Designing a minibinder against a Ferrimonas MarR regulator

How can a small helical protein cover a surface where aromatic rings and aliphatic patches lie among charged and polar groups? It has to bury the greasy parts while finding partners for the polar atoms it shields from water. Here the surface belongs to a MarR-family DNA-binding transcriptional regulator from Ferrimonas, and the binder has 66 residues.

Target sequence: MALERHITRRWRELPQDAGMALSYGEYDYLQTLAELGSVRLSDLALEMRVSKPTASSMVKRLQAKGLLQRNACPEDGRASLLSLSESGRTLLNRDGETYARFVGELLAGLTEPEHQQLATLLQRMVQQSQSGQR

Starting binder: SDEEEIRILGKLIRMVRALIKAVKRLMEERGSPSEALKDLLKAAEELYRALRGDYEKVARRIEEAQ

Predicted starting complex, target first:
């Protein structure tokens, strides 16, 4: 079937990491920081609803990856503010793009009725997830 | 375990986000999105929100256990 061969050819062109360089936990911190801007660690921990030690551990990891930066707080030189680095913003915007491109090509190969069938199936999955997790 | 569940949920959420990006891009490329694509986008966004809710519940359980 032509779809099967198309998927196989595109798979060989897909990077081995499949374009997802971030875990969801890492993504969640970066996205939250993008929304908050420049904030103290305590403010980030409060927004993420985690302890300061937990937030500090993730921040150190993300900073080691070059995705966050610290700047001195103008109001208190001993305090520091966290913000996305340029690399962090770029990575956040491009995260999952290789998978999205791959999925997009598959979707483009489907008909309009098949798009509708997929929408219906996803709606059923949402209903099952909600009823099974309450 | 809650740790396994949160890893799995995280991967699913990321995959559904990639699906949402793919649908939006296809709609942009075609210029006049069909109703089927609009329905697909809506369904994918609903799934994303449901999975995020589950992730947050499990994450709170893990944090509270520490």
């Amino acid at each position: 079937m032509a779809l099967e061969r198309h998927i196989t050819r595109r798979w060989r062109e897909l990077p081995q990491d499949a374009g997802m360089a971030l875990s969801y936990g890492e993504y969640d911190y970066l996205q939250t920081l993008a929304e908050l801007g420049s904030v103290r660690l305590s403010d980030l921990a409060l927004e993420m609803r985690v302890s300061k030690p937990t937030a500090s551990s993730m921040v150190k990891r993300l900073q080691a990856k070059g995705l966050l930066q610290r700047n001195a707080c103008p109001e208190d030189g001993r305090a520091s503010l966290l913000s996305l680095s340029e690399s962090g913003r770029t990575l956040l915007n491009r995260d999952g793009e290789t998978y999205a491109r791959f999925v997009g090509e598959l979707l483009a190969g489907l008909t309009e009725p098949e798009h509708q069938q997929l929408a219906t199936l996803l709606q059923r999955m949402v209903q099952q997830s909600q009823s099974g997790q309450r | 375990s809650d740790e396994e569940e949160i890893r799995i949920l995280g991967k699913l959420i990321r995959m559904v986000r990639a699906l949402i990006k793919a649908v939006k891009r296809l709609m942009e490329e075609r210029g006049s999105p069909s109703e089927a694509l609009k329905d697909l986008l809506k369904a994918a966004e609903e799934l994303y929100r449901a999975l995020r809710g589950d992730y947050e519940k499990v994450a709170r359980r893990i944090e509270e256990a520490q």

Every structure and outcome described here is computed, and none has been measured. Each round makes one substitution in the baseline, meaning the best design so far.

1. Binder Leu40, in helix 2, rests against the target's Leu118 and Ala119. What follows from changing Leu40 to Val? The substitution is predicted to be neutral, and the baseline stands. Valine keeps both partners and adds target His115, while binder Leu19 meets target Leu107 and Leu122. This packing may offset the lost hydrogen bond between binder Asp39 and target Gln116.

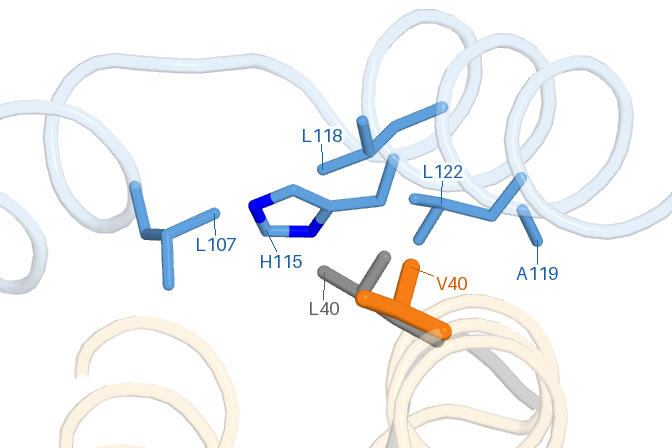
Leu40 to Val, with the old side chain gray, the new one orange, and target residues including His115, Leu118 and Ala119 blue. Throughout, dashed lines are the polar contacts of just the one model drawn; the text follows the consensus of the predictions, so the two can differ.

2. Asp54, in binder helix 2, hydrogen-bonds to target Ser129 and Gln133. Does removing its charge, Asp54 to Asn, matter? This is predicted to be harmless, though it is not kept. Asparagine bonds only to Ser129, suggesting that the charge and the Gln133 contact are dispensable.

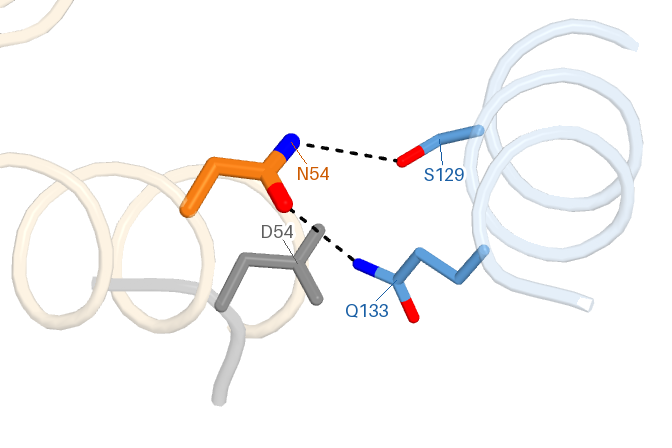
Asp54 to Asn beside target Ser129 and Gln133.

3. Arg25, in binder helix 1, forms a salt bridge with target Glu97. How does Arg25 to Asn fare? The predicted effect is neutral, so arginine stays. Asparagine finds no lasting partner, and the bridge probably contributes little, as is common where water competes for the charges.

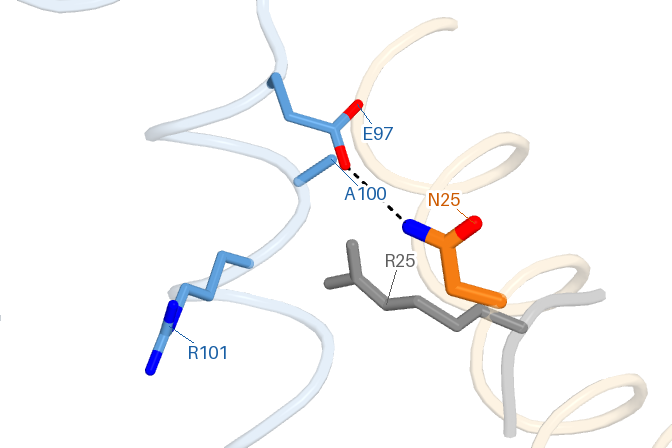
Arg25 to Asn with target Glu97, Ala100 and Arg101.

4. Arg52, in binder helix 2, hydrogen-bonds to target Tyr24. What does Arg52 to Met do? It is predicted to be strongly deleterious and is discarded. Methionine makes no stable contact. Binder Arg14 also loses target Met20 and Asp95, and binder Arg17 stops packing against target Tyr27. The bond to Tyr24 may help seat this whole region.

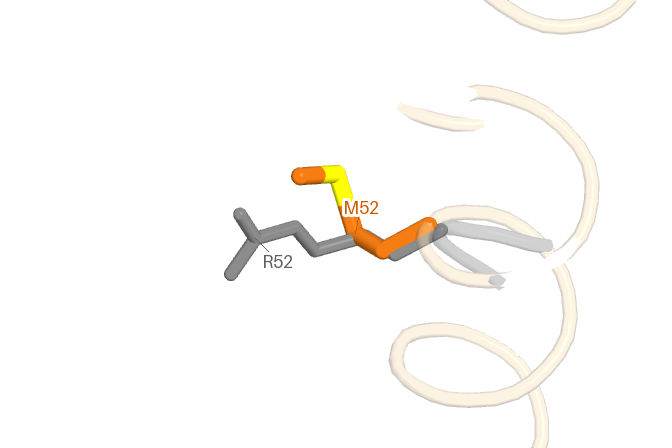
Arg52 to Met, with the old binder overlaid on the new pose and no target residue near enough to draw.

5. Arg60, in binder helix 2, lies near another positive charge, target Arg49. What comes of Arg60 to His? A neutral result is predicted, leaving the baseline unchanged. Histidine removes the like-charge pairing without forming a steady contact, so any repulsion is probably mild.

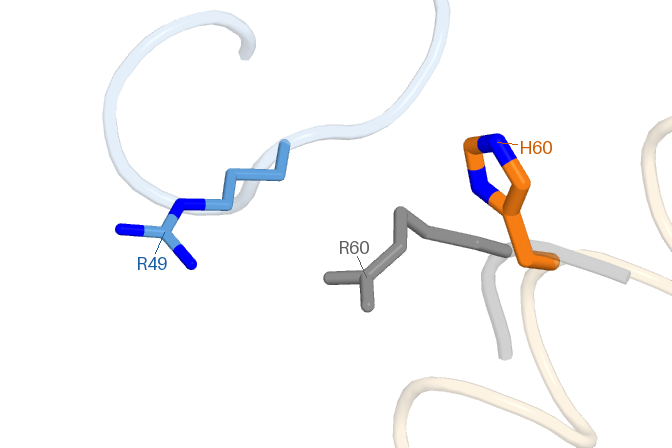
Arg60 to His near target Arg49.

6. Glu63, in binder helix 2, touches target Val50 and Ser51, hydrogen-bonding to the serine's backbone and side chain. What happens with Glu63 to Ser? The substitution is predicted to be harmless but is not adopted. The shorter residue gives up these contacts, which suggests that they bear little load.

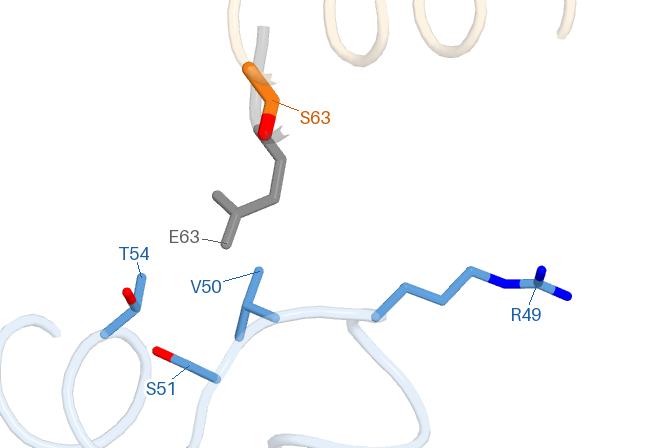
Glu63 to Ser with target Val50, Ser51 and Thr54.

7. Gly10, in binder helix 1, only grazes target Tyr24. What is the effect of Gly10 to Leu? It is predicted to be neutral, and glycine remains. Leucine reaches target Tyr24 and Asp28, and binder Arg17 gains a salt bridge to Asp28. However, binder Ile13 leaves Tyr24 and other nearby packing is lost, so the changes may cancel.

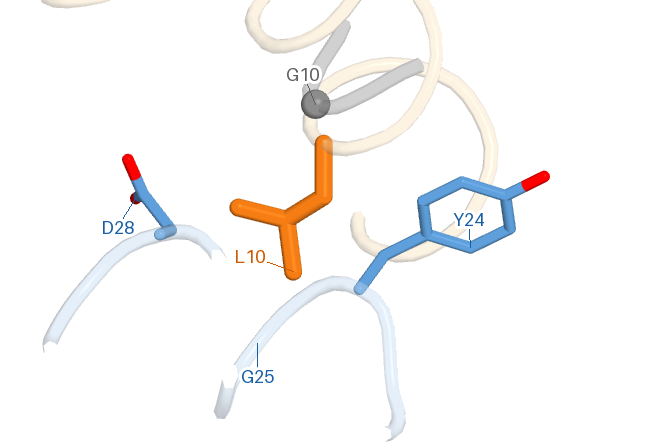
Gly10 to Leu with target Tyr24, Gly25 and Asp28.

8. Arg14, in binder helix 1, lies against target Met20, Tyr24 and Tyr27 and forms a salt bridge with Asp95. How does Arg14 to Asn turn out? It is predicted to be beneficial and enters the baseline. Asparagine retains Met20 and Tyr24 and hydrogen-bonds to the backbone of target Leu22, while binder Glu63 gains a bond to target Thr54. A compact polar residue may fit more easily beside this target loop.

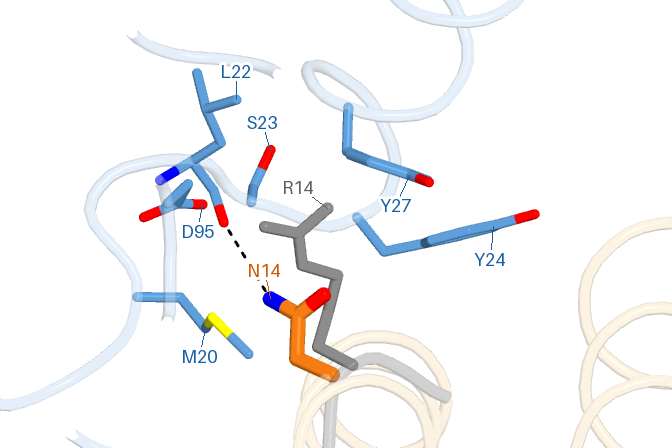
Arg14 to Asn among target Met20, Leu22, Tyr24, Tyr27 and Asp95.

9. Glu46, in binder helix 2, makes only glancing contact with target Gln123 and Val126. Does Glu46 to Asp change anything? This substitution is predicted to be helpful and joins Asn14 in the baseline. Aspartate hydrogen-bonds to Gln123 and sits against Val126. The shorter chain probably places the same charge more precisely, with less flexibility to lose.

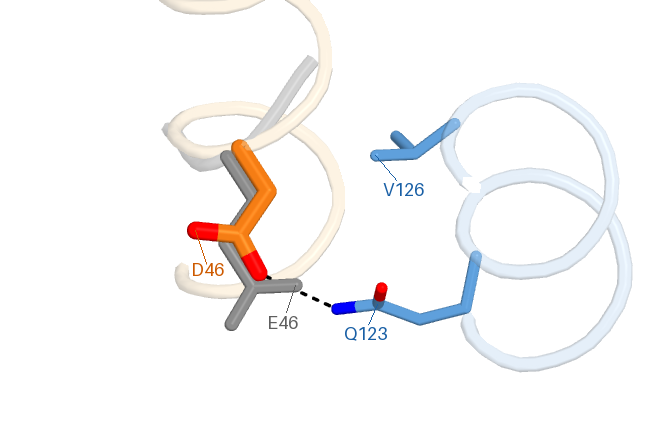
Glu46 to Asp beside target Gln123 and Val126.

10. Glu56, in binder helix 2, has no consistent target partner. What does reversing its charge, Glu56 to Arg, bring? The prediction is that it is harmful, so glutamate stays. The new arginine forms a salt bridge with target Asp28, but binder Arg52 loses its hydrogen bond and packing with target Tyr24. The displaced interaction appears to be the more valuable.

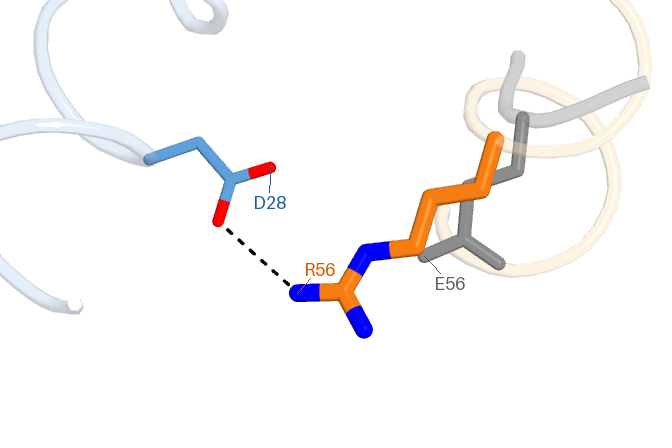
Glu56 to Arg near target Asp28.

11. Ile13, in binder helix 1, leans on target Tyr24. How does Ile13 to Leu compare? It is predicted to be neutral and is set aside. Leucine still touches Tyr24. Binder Arg52 stops packing against that ring but keeps its hydrogen bond, and binder Tyr48 now touches and bonds to Tyr24, perhaps compensating.

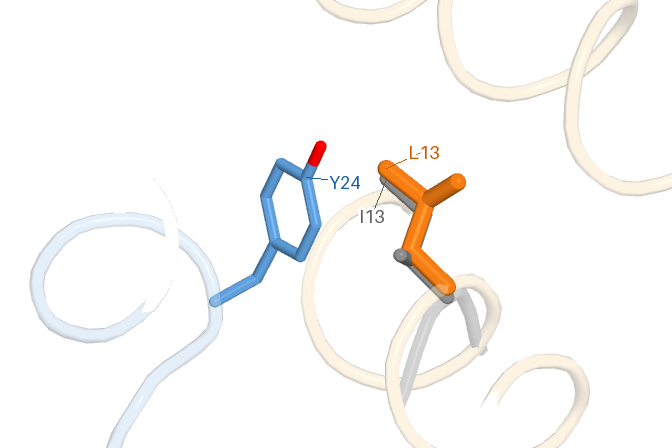
Ile13 to Leu beside target Tyr24.

12. Binder Leu40 still contacts target Leu118 and Ala119. What about Leu40 to Ala? A deleterious effect is predicted, and leucine is retained. Alanine reaches only Ala119. Despite new packing elsewhere, binder Asp39 and Asp46 lose their bonds to target Gln116 and Gln123, respectively. Since valine is tolerated, the position seems to need some minimum of nonpolar bulk.

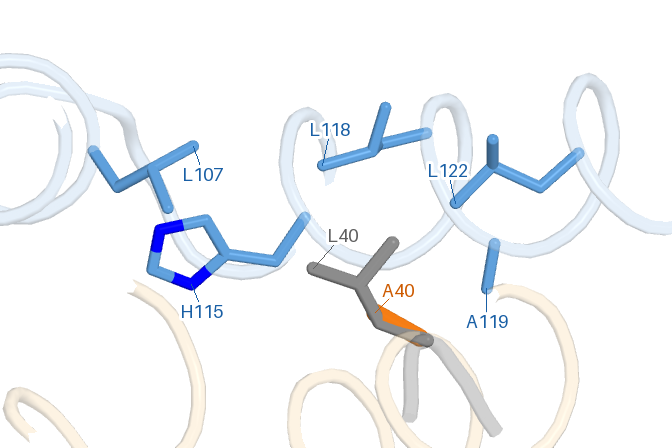
Leu40 to Ala with target His115, Leu118, Ala119 and Leu122.

13. Lys21, in binder helix 1, hydrogen-bonds to the backbone of target Asp95 and touches Ala100. What results from Lys21 to Met? The exchange is predicted to be harmless, and the baseline holds. Methionine lies along target Gly96, Glu97 and Ala100, and this broader packing may replace the hydrogen bond.

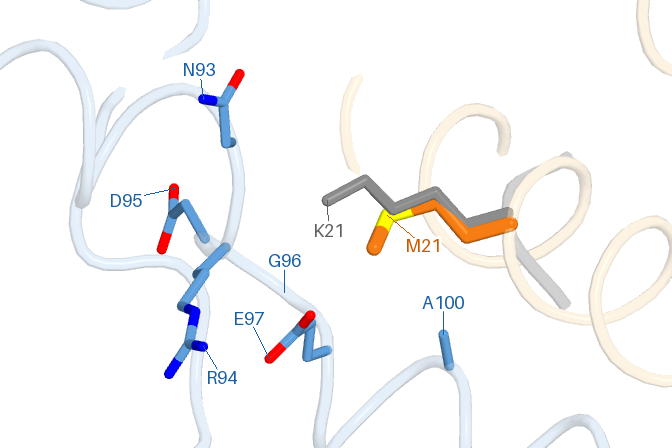
Lys21 to Met with target Asp95, Gly96, Glu97 and Ala100.

14. Binder Ile13 offers target Tyr24 an aliphatic surface. How does Ile13 to Tyr perform? Predicted to be very harmful, it is dropped. The new ring touches Tyr24 and hydrogen-bonds to target Asp28, but binder Asn14 loses its bond to target Leu22, and binder Arg52 parts from Tyr24. Unlike leucine, tyrosine probably crowds its neighbours out of their hydrogen bonds.

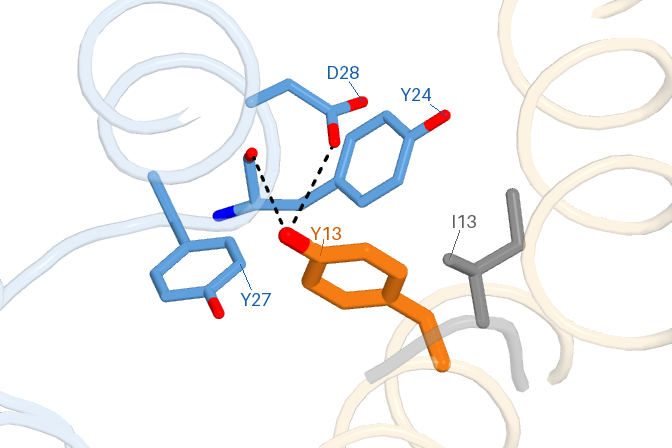
Ile13 to Tyr with target Tyr24, Tyr27 and Asp28.

15. Val23, in binder helix 1, just brushes target Leu107. Does Val23 to Ile make a difference? The outcome is predicted to be neutral, so valine stays. Isoleucine also scarcely reaches Leu107, and its extra carbon apparently buries little more surface.

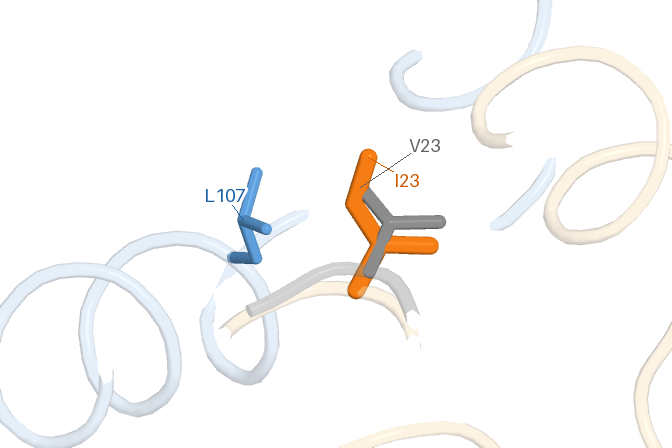
Val23 to Ile near target Leu107.

16. Binder Asn14 bonds to the backbone of target Leu22 and touches Tyr24. What follows from Asn14 to Ile? It is predicted to be severely deleterious and is not carried forward. Isoleucine nestles among target Tyr24, Tyr27 and Tyr99, but its side chain cannot hydrogen-bond, which may leave the target backbone without a polar partner.

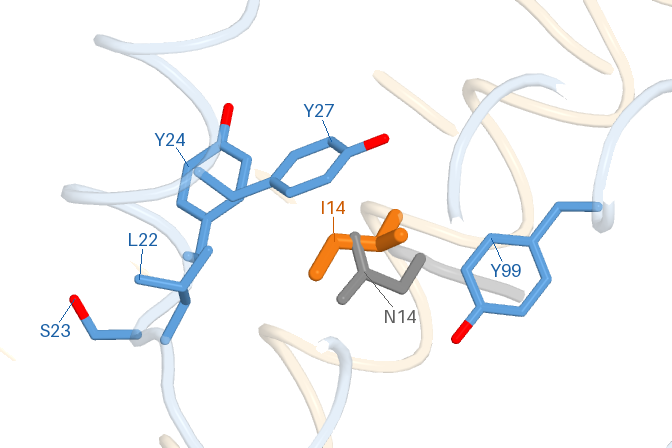
Asn14 to Ile among target Leu22, Tyr24, Tyr27 and Tyr99.

17. Binder Asn14 thus keeps its contacts with target Leu22 and Tyr24. With binder Asp46 present, what does Asn14 to Arg do? The reversal is predicted to be harmful, and asparagine remains. Arginine touches target Met20 and Tyr24 and also bonds to the Leu22 backbone, so that bond alone cannot explain the preference. Its bulk may disturb neighbours: binder Arg17 loses its bridge to target Asp95 and binder Arg52 its packing against Tyr24, although both gain other polar contacts.

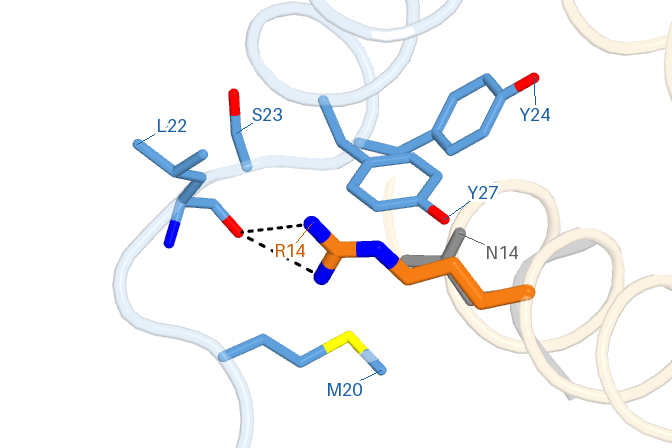
Asn14 to Arg with target Met20, Leu22, Tyr24 and Tyr27.

The best design combines Arg14 to Asn with Glu46 to Asp, which together are predicted to be highly beneficial relative to the start. Its interface is modelled with confidence.

Final binder: SDEEEIRILGKLINMVRALIKAVKRLMEERGSPSEALKDLLKAAEDLYRALRGDYEKVARRIEEAQ

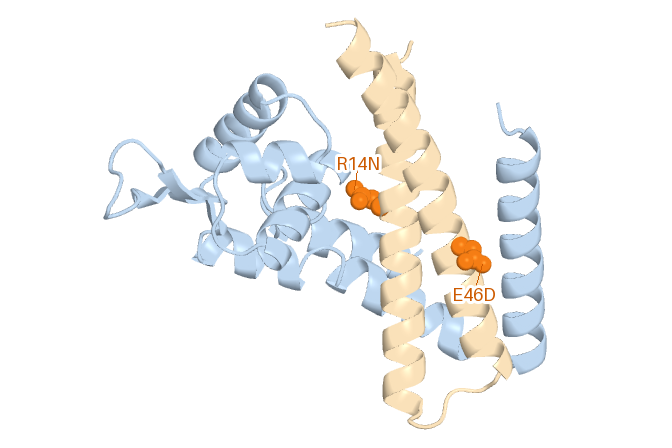
The final complex, with the target pale blue, the binder pale orange, and the substituted side chains, Asn14 and Asp46, as orange spheres.

What does this target want from a binder? The predictions favor a close, uncrowded fit around target Tyr24. On the binder, that means an aliphatic residue at position 13, a compact polar one at 14 that can bond to the target's Leu22 backbone, and arginine at 52 bonding to the tyrosine. Along the target helix bearing Leu118 through Val126, they favor a nonpolar residue of valine or leucine size at binder position 40 and the shorter acid, aspartate, at 46. Binder positions 10, 21, 23, 25, 54, 60 and 63 each tolerate the substitution tried.

The predictions argue against tyrosine at 13, a greasy or long side chain at 14, alanine at 40, and changes that break the bond between binder Arg52 and target Tyr24, even when they bring a new salt bridge or hydrogen bond.